The target was orotidine 5'-phosphate decarboxylase from Actinobacillus pleuropneumoniae serotype 5b.

Target sequence: MDNKIIVALDYETEYEALSFVDQVDPSLCRVKVGKEMFTTLGTNFVKQLHERKFDVFLDLKYHDIPNTVARAVRSAADLGVWMVDLHASGGLTMMEEAKKILEPYGKDAPLLIAVTVLTSMEDLDLLQIGINASPMEQVIRLAHLAQRAGLDGVVCSPQEVEVLRTHCGKDFKLVTPGIRPEGSDVGDQRRIMTPKQAIETGSDYLVIGRPITQAQDPLSVLKSINASIR

Starting nanobody, numbered sequentially along the chain: EVQLVESGGGVVQPGGSLRLSCAASGFPIELAWMSWVRQAPGKGPEWVSSIIGRSGIKLYADSVKGRFTISRDNSKNTLYLQMNSLRPEDTALYYCARDNRRRGPGRIDVSSQGTLVTVSS

Predicted complex (target, then binder):
């Protein structure tokens, strides 16, 4: 059974992060390490997660000239991570070079995922950087570009899943943050989708943060979520 | 064809040492997540140690830290496990394996047949 749940780790210290992961079962989830935690804790933290049998999504969203991104992606592969991402807005050449550098790894390569339009961006934000398209139009364009480059999939919001599944076919991976279990605190409330709804709509992987990391019993919450998406 | 062939098992007294070897063909071990796994009689598989990709990061189970050392010779495409201070509970069938990242977390897609290590007086 493939683990569909990716727990977003967001802690200030190694002690807090490791205390959390020691409470959960690596057979029930993978973990995501972002810019802040990786900047603070570095590759040793990834080693600690790997020793605990967790697969790691290294979420650093590489964006640079093609050779630089390709070398960064290779470094992530050499670290043994399961998934790594980059910005599709870096263009076709950047994405193609990143995919190409992974060819020698064969089955040992991480999944290579593109971020399209950040969820914070609206029509005016895109226009200010010279993009005269709606967020959805730009998401579709960048997802197709990532697919053309040979990437394994994209990160997408809950509102984008159905459209992207239609445009990109059944094999292209959709990694969806912003998912909250039924009955969780809705916080910043907009367009909340449950794990079950996201899988039924077409997501392959679900990124879930505070509803799991701040739960009184994270293992119980993980078991419940996994049961709900069967 | 992808193949892993291990050697070096045998009988040793408690406190002794053994070195296991695993020759790989059909893929470069330098780029792979390579592991040693053991299975004691009547028990399920237990992960022992891994060495990861070009970085060469080494990982160990708590039960073997300080006693076992994983290493490799990339020019010979060969993986090693140096086992020191052996204990009766280290008795098991030992095999080397390649982790298939694409099939899920910690999934093994190819392994060797295994070599028996017996620690007894």

All structures and binding effects described here were computed, not measured.

## Step 1: Ala32 to Gly

With Ala32 to Gly in CDR1, the binder's predicted association with the target improved slightly, and the variant became the running best. Either residue only grazed target Asp108. Binder Trp33 gained a hydrogen bond to the backbone of target Gly80, while binder Arg54 lost its salt bridge with target Asp78. A small loop adjustment may have been responsible, since the substituted position offered no direct explanation.

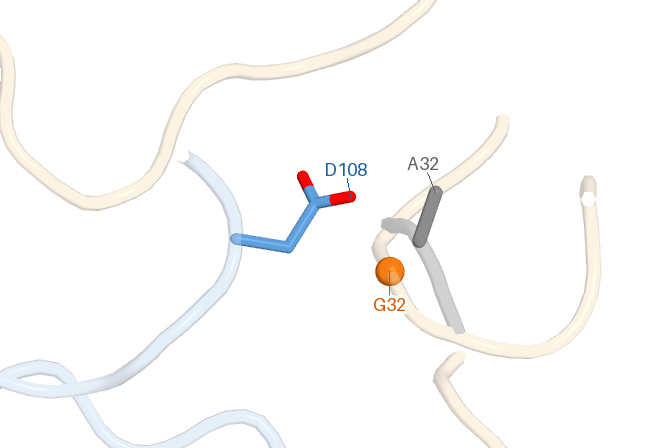
Ala32 to Gly beside target Asp108, with the old side chain in gray, the new one in orange and target residues in blue. Each close-up shows one of several predicted models, with close polar atoms joined by dashes; a bond that most other predictions lack is treated as absent in the text.

## Step 2: Arg54 to Tyr

As for Arg54 to Tyr in CDR2, the nanobody ended up binding worse in the model, so arginine stayed. Arginine had rested against target Asp78, whereas tyrosine hydrogen-bonded to it through its own backbone. Despite new contacts elsewhere, binder Trp33 and Ser55 lost hydrogen bonds to the target backbone. A flexible, positive side chain probably suited this acidic spot better than a neutral ring.

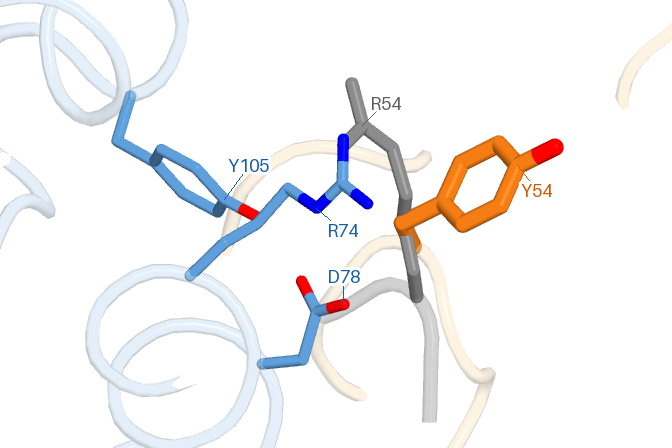
Arg54 to Tyr, shown with target Arg74, Asp78 and Tyr105.

## Step 3: Leu59 to Tyr

Applied to the running best, Leu59 to Tyr in CDR2 was predicted to be detrimental to binding and was dropped. Leucine had lain against target Lys47, His50 and Glu51. Tyrosine gave up the contact with Lys47, and binder Trp33 no longer packed against target Gly80. The compact leucine may have fitted better among the carbon portions of these polar side chains.

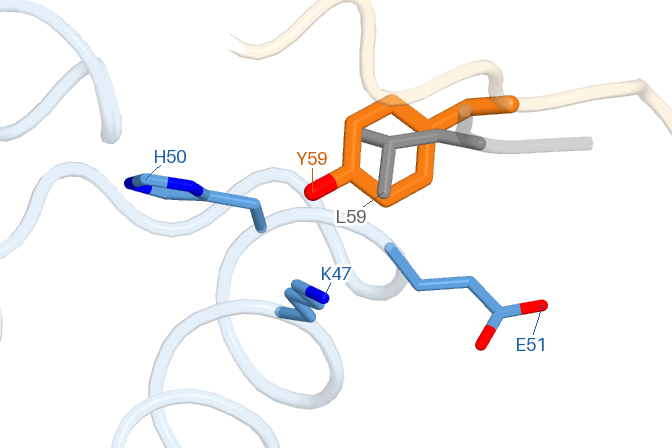
Leu59 to Tyr, shown with target Lys47, His50 and Glu51.

## Step 4: Trp33 to Ser

Given Trp33 to Ser in CDR1, expected binding was greatly diminished, and the running best stood. Tryptophan had packed against target His50 and Gly80 and hydrogen-bonded to the Gly80 backbone. The serine variant could not be placed reliably on the target, so its contacts were unknown. Losing a broad, flat packing surface was a plausible cause.

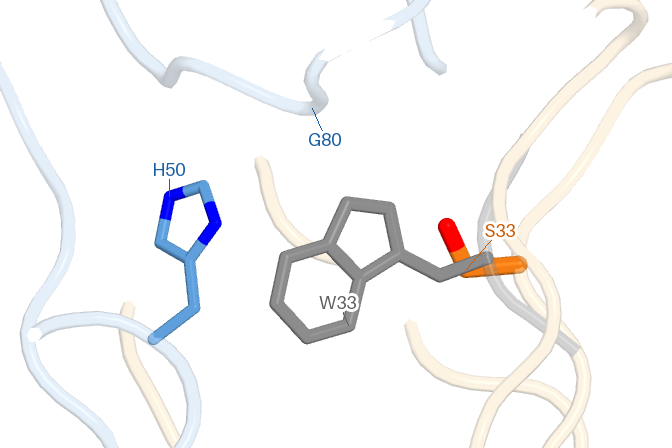
Trp33 to Ser, shown with target His50 and Gly80.

## Step 5: Trp33 to Tyr

The Trp33 to Tyr variant, modelled with the target, appeared to be a far weaker binder and was discarded. No dependable arrangement of the complex emerged. An aromatic ring evidently did not guarantee a fit against target His50 and Gly80. Tyrosine's polar hydroxyl may have been poorly accommodated, although there were no reliable contacts to confirm this.

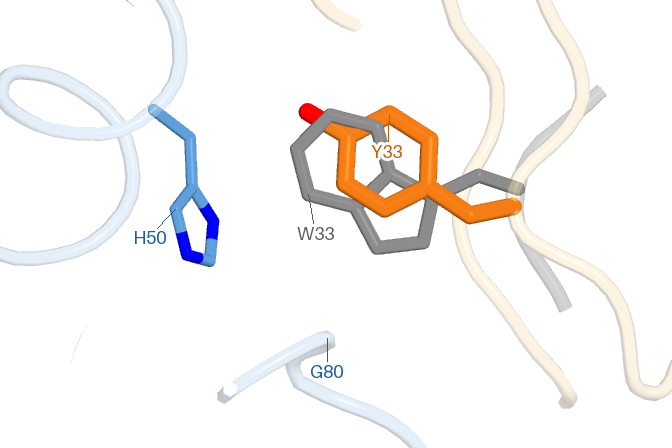
Trp33 to Tyr, with target His50 and Gly80 drawn.

## Step 6: Trp33 to Arg

With Trp33 to Arg, predicted association deteriorated sharply, and tryptophan was again retained. The binder's placement was too uncertain to interpret. Arginine is long and can donate hydrogen bonds, but its charged, flexible side chain was probably a poor replacement for a largely nonpolar ring against target His50 and Gly80.

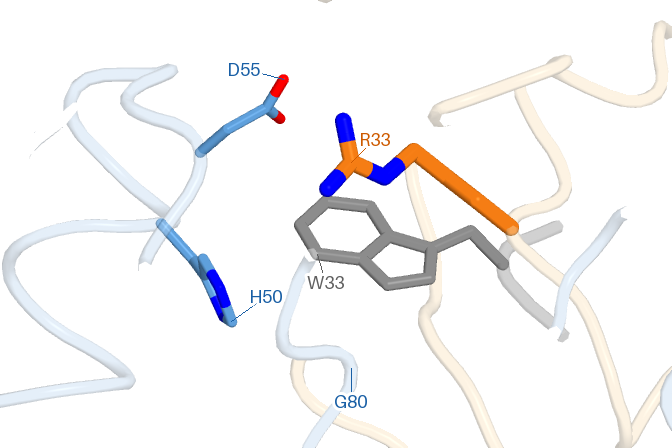
Trp33 to Arg, shown with target His50, Asp55 and Gly80.

## Step 7: Asn100 to Gln

As for Asn100 to Gln in CDR3, computed binding ended up about the same, and the substitution was not kept. Asparagine had only brushed target Lys107, while the longer glutamine packed against it and hydrogen-bonded to target Asp108. Binder Arg103 and Pro105 also gained contacts. These additions brought no clear benefit, perhaps because polar groups at a surface are already well satisfied by water.

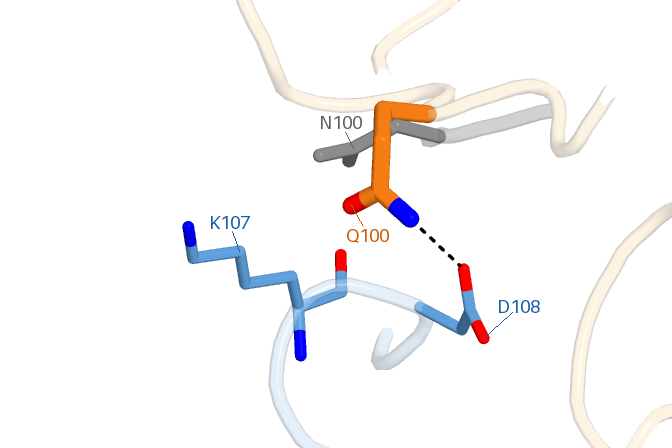
Asn100 to Gln, shown with target Lys107 and Asp108.

## Step 8: Ser55 to His

Ser55 to His in CDR2 was predicted to benefit binding, and it joined Gly32 in the running best. Serine's hydrogen bond to the backbone of target Asp78 gave way to a glancing contact. However, binder Arg54 recovered its salt bridge with Asp78 and packed against target Arg74, and binder Ile57 met target Leu79. The gain may have come from these neighbours, even though binder Arg102 lost its polar links to target Ala109 and Asp152.

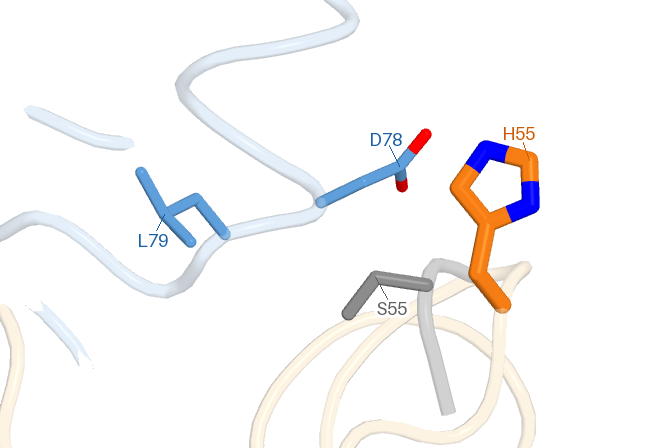
Ser55 to His, shown with target Asp78 and Leu79.

## Step 9: Leu31 to Trp

Given Leu31 to Trp in CDR1, expected binding was probably diminished, so leucine remained. Both side chains lay against target Pro104 and Tyr105, and the larger ring found no additional partner. Binder Arg54, Arg98 and Arg101 gained interactions, so the contacts did not explain the likely decline.

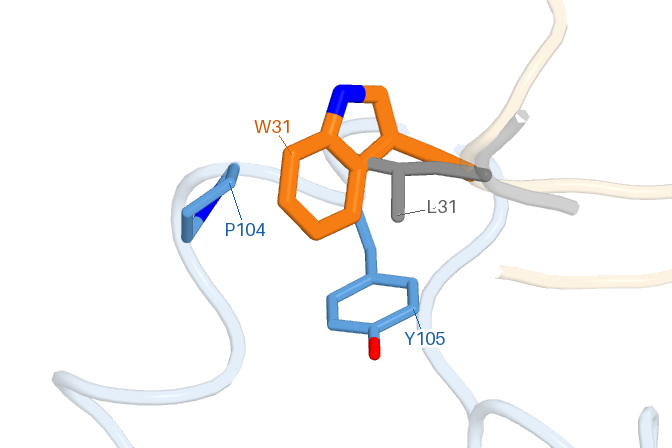
Leu31 to Trp, shown with target Pro104 and Tyr105.

## Step 10: Trp33 to Gln

The modelled Trp33 to Gln variant seemed a weaker binder than the running best and was set aside. Glutamine made only slight contact with target Asp108, abandoning tryptophan's packing against target His50 and Gly80 and its hydrogen bond to the latter. Binder Arg101 settled against target Gly80, Val81 and Trp82, but apparently could not make up for the missing ring.

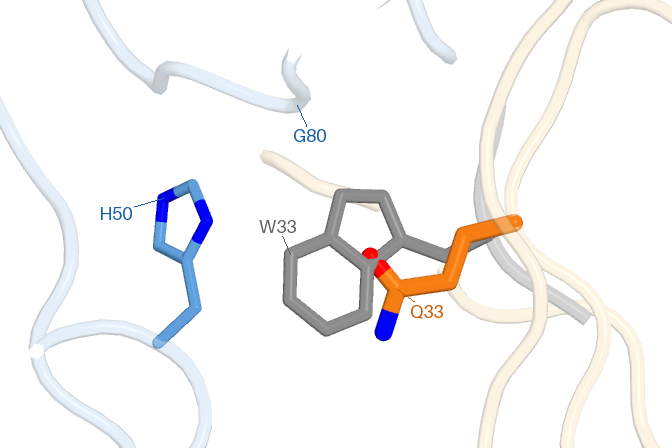
Trp33 to Gln, shown with target His50 and Gly80.

## Step 11: Arg102 to Leu

With Arg102 to Leu in CDR3, predicted association seemed to hold, and the running best was unchanged. In that design, arginine only skimmed target Trp82 and Ala109. Leucine packed against Trp82, and its backbone hydrogen-bonded to target Arg30 and Trp82, interactions that need no particular side chain. Replacing a loosely engaged arginine apparently cost little and gained little.

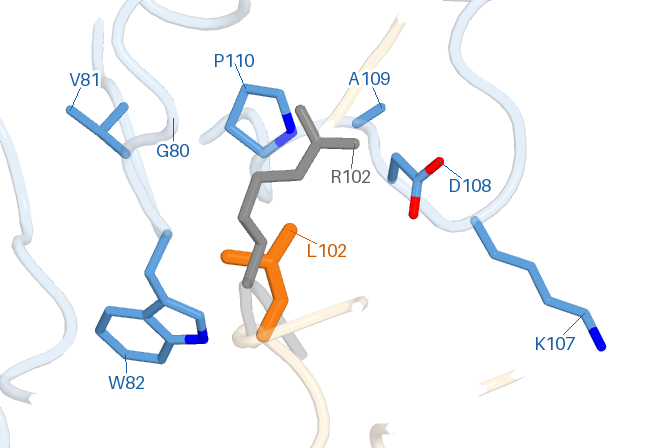
Arg102 to Leu, shown with target Gly80, Val81, Trp82 and Lys107 through Pro110.

## Step 12: Gly32 to Ala

As for Gly32 to Ala, the nanobody ended up binding slightly better in the model, and this reversion was carried forward alongside His55. Neither residue held a steady contact with the target. Binder Arg102 regained its salt bridge with target Asp152 and its hydrogen bond to the backbone of target Ala109, while approaching the similarly charged target Lys99. Because the opposite substitution had also helped slightly, the preference here was probably weak or dependent on the surrounding sequence.

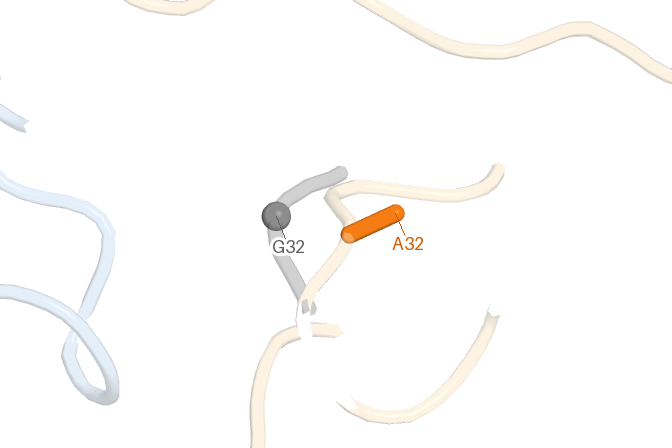
Gly32 to Ala, with no target residue near enough to be drawn.

## Step 13: Pro105 to Ile

Applied to the binder's framework, Pro105 to Ile was predicted to be beneficial for binding and entered the running best. Proline had scarcely reached target Lys53 and Asp55. Isoleucine packed against these and target His50, and its backbone hydrogen-bonded to Asp55. Replacing proline frees a backbone NH, and isoleucine adds branched nonpolar surface, so either feature could have helped. Nearby, binder Arg101 and Arg103 gained backbone hydrogen bonds to target Lys107 and Arg30, respectively.

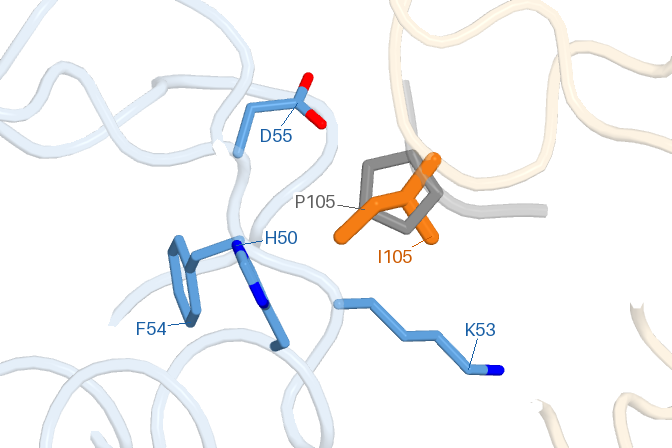
Pro105 to Ile, shown with target His50, Lys53, Phe54 and Asp55.

## Step 14: Asp109 to Gln

Given Asp109 to Gln in the framework, expected binding was essentially unaltered, and aspartate stayed. Glutamine preserved the packing against target Lys107 but, being neutral, lost the salt bridge. That charge pair seemed dispensable, although new packing by binder Trp47 and Arg101 may have offset its loss.

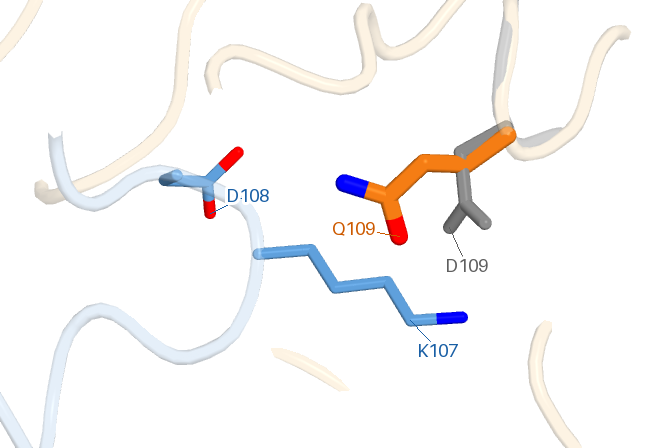
Asp109 to Gln, shown with target Lys107 and Asp108.

## Step 15: Trp33 to Phe

Modelled in the complex, the Trp33 to Phe variant seemed about as good a binder and was not adopted. Phenylalanine kept the packing against target Gly80 and the backbone hydrogen bond to target Asp108, but lost contact with target His50. A nonpolar aromatic ring therefore appeared sufficient. The contrast with tyrosine pointed to the hydroxyl as a liability, though tyrosine had been tried before His55 and Ile105 were present.

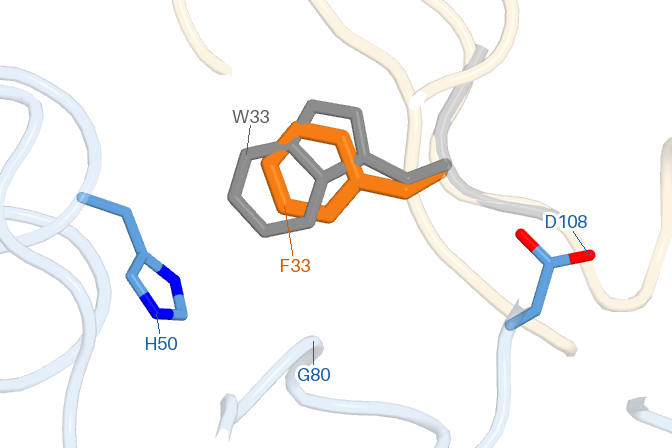
Trp33 to Phe, shown with target His50, Gly80 and Asp108.

## Step 16: Arg102 to Trp

With Arg102 to Trp, predicted association deteriorated, and arginine was kept. By now, arginine formed a salt bridge with target Asp152 and a hydrogen bond to the backbone of target Pro110. Tryptophan exchanged these for packing against target Trp82 and other hydrogen bonds, while binder Arg101 lost its salt bridge with target Asp55. Lost charge pairing or added bulk may have been responsible, since the tolerated leucine was smaller and had replaced a less engaged arginine.

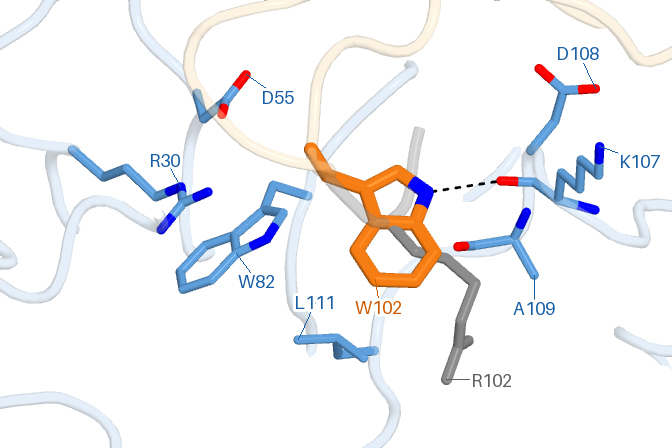
Arg102 to Trp, shown with target Arg30, Asp55, Trp82, Lys107, Asp108, Ala109 and Leu111.

## Step 17: Leu31 to Ile

As for Leu31 to Ile, computed binding ended up worse, and the running best stood. Isoleucine still sat against target Pro104 and Tyr105. Farther away, amid some new contacts, binder Arg54 lost its hydrogen bond to target Tyr105, and binder Arg101 lost its polar links to target Asp55 and Gly80. Branching closer to the backbone may have shifted how the loops sat.

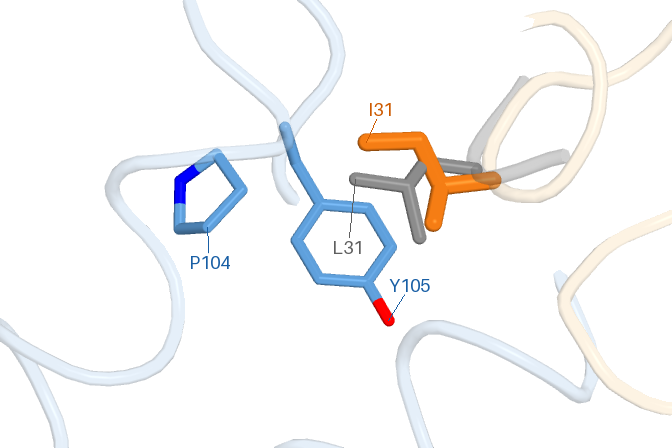
Leu31 to Ile, shown with target Pro104 and Tyr105.

## The resulting design

The overall best design carried Ser55 to His and Pro105 to Ile, with position 32 back at alanine. It was predicted to bind far better than the starting nanobody, and its interface was modelled with confidence.

Final sequence: EVQLVESGGGVVQPGGSLRLSCAASGFPIELAWMSWVRQAPGKGPEWVSSIIGRHGIKLYADSVKGRFTISRDNSKNTLYLQMNSLRPEDTALYYCARDNRRRGIGRIDVSSQGTLVTVSS

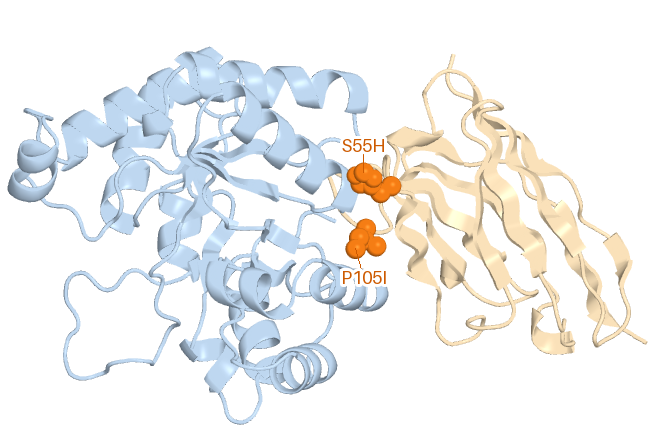
The whole final complex, with the target in pale blue, the binder in pale orange and side chains that differ from the start as orange spheres.

## What the predictions favored

The predictions favored a largely nonpolar aromatic residue at binder position 33, tryptophan or phenylalanine, against target Gly80. Around it they preferred medium-sized aliphatic side chains: binder Leu31 on target Pro104 and Tyr105, binder Leu59 on target Lys47, His50 and Glu51, and binder Ile105 on target His50, Lys53 and Asp55. Histidine was preferred to serine at binder position 55, where it finally rested against target Asp78.

The target's acidic residues were met by positive charges, with binder Arg54, Arg101 and Arg102 paired with target Asp78, Asp55 and Asp152, respectively. Arg101 was never substituted, so its importance was inferred from contacts alone. Binder positions 100 and 109 tolerated glutamine, and position 32 accepted alanine or glycine.

In the binder, the predictions argued against serine, tyrosine, arginine or glutamine at position 33, tyrosine at 54 or 59, tryptophan at 102, and isoleucine or probably tryptophan at 31. Extra contacts alone did not reliably help, and the favored design kept its aromatic and leucine packing together with the surrounding charge pairs.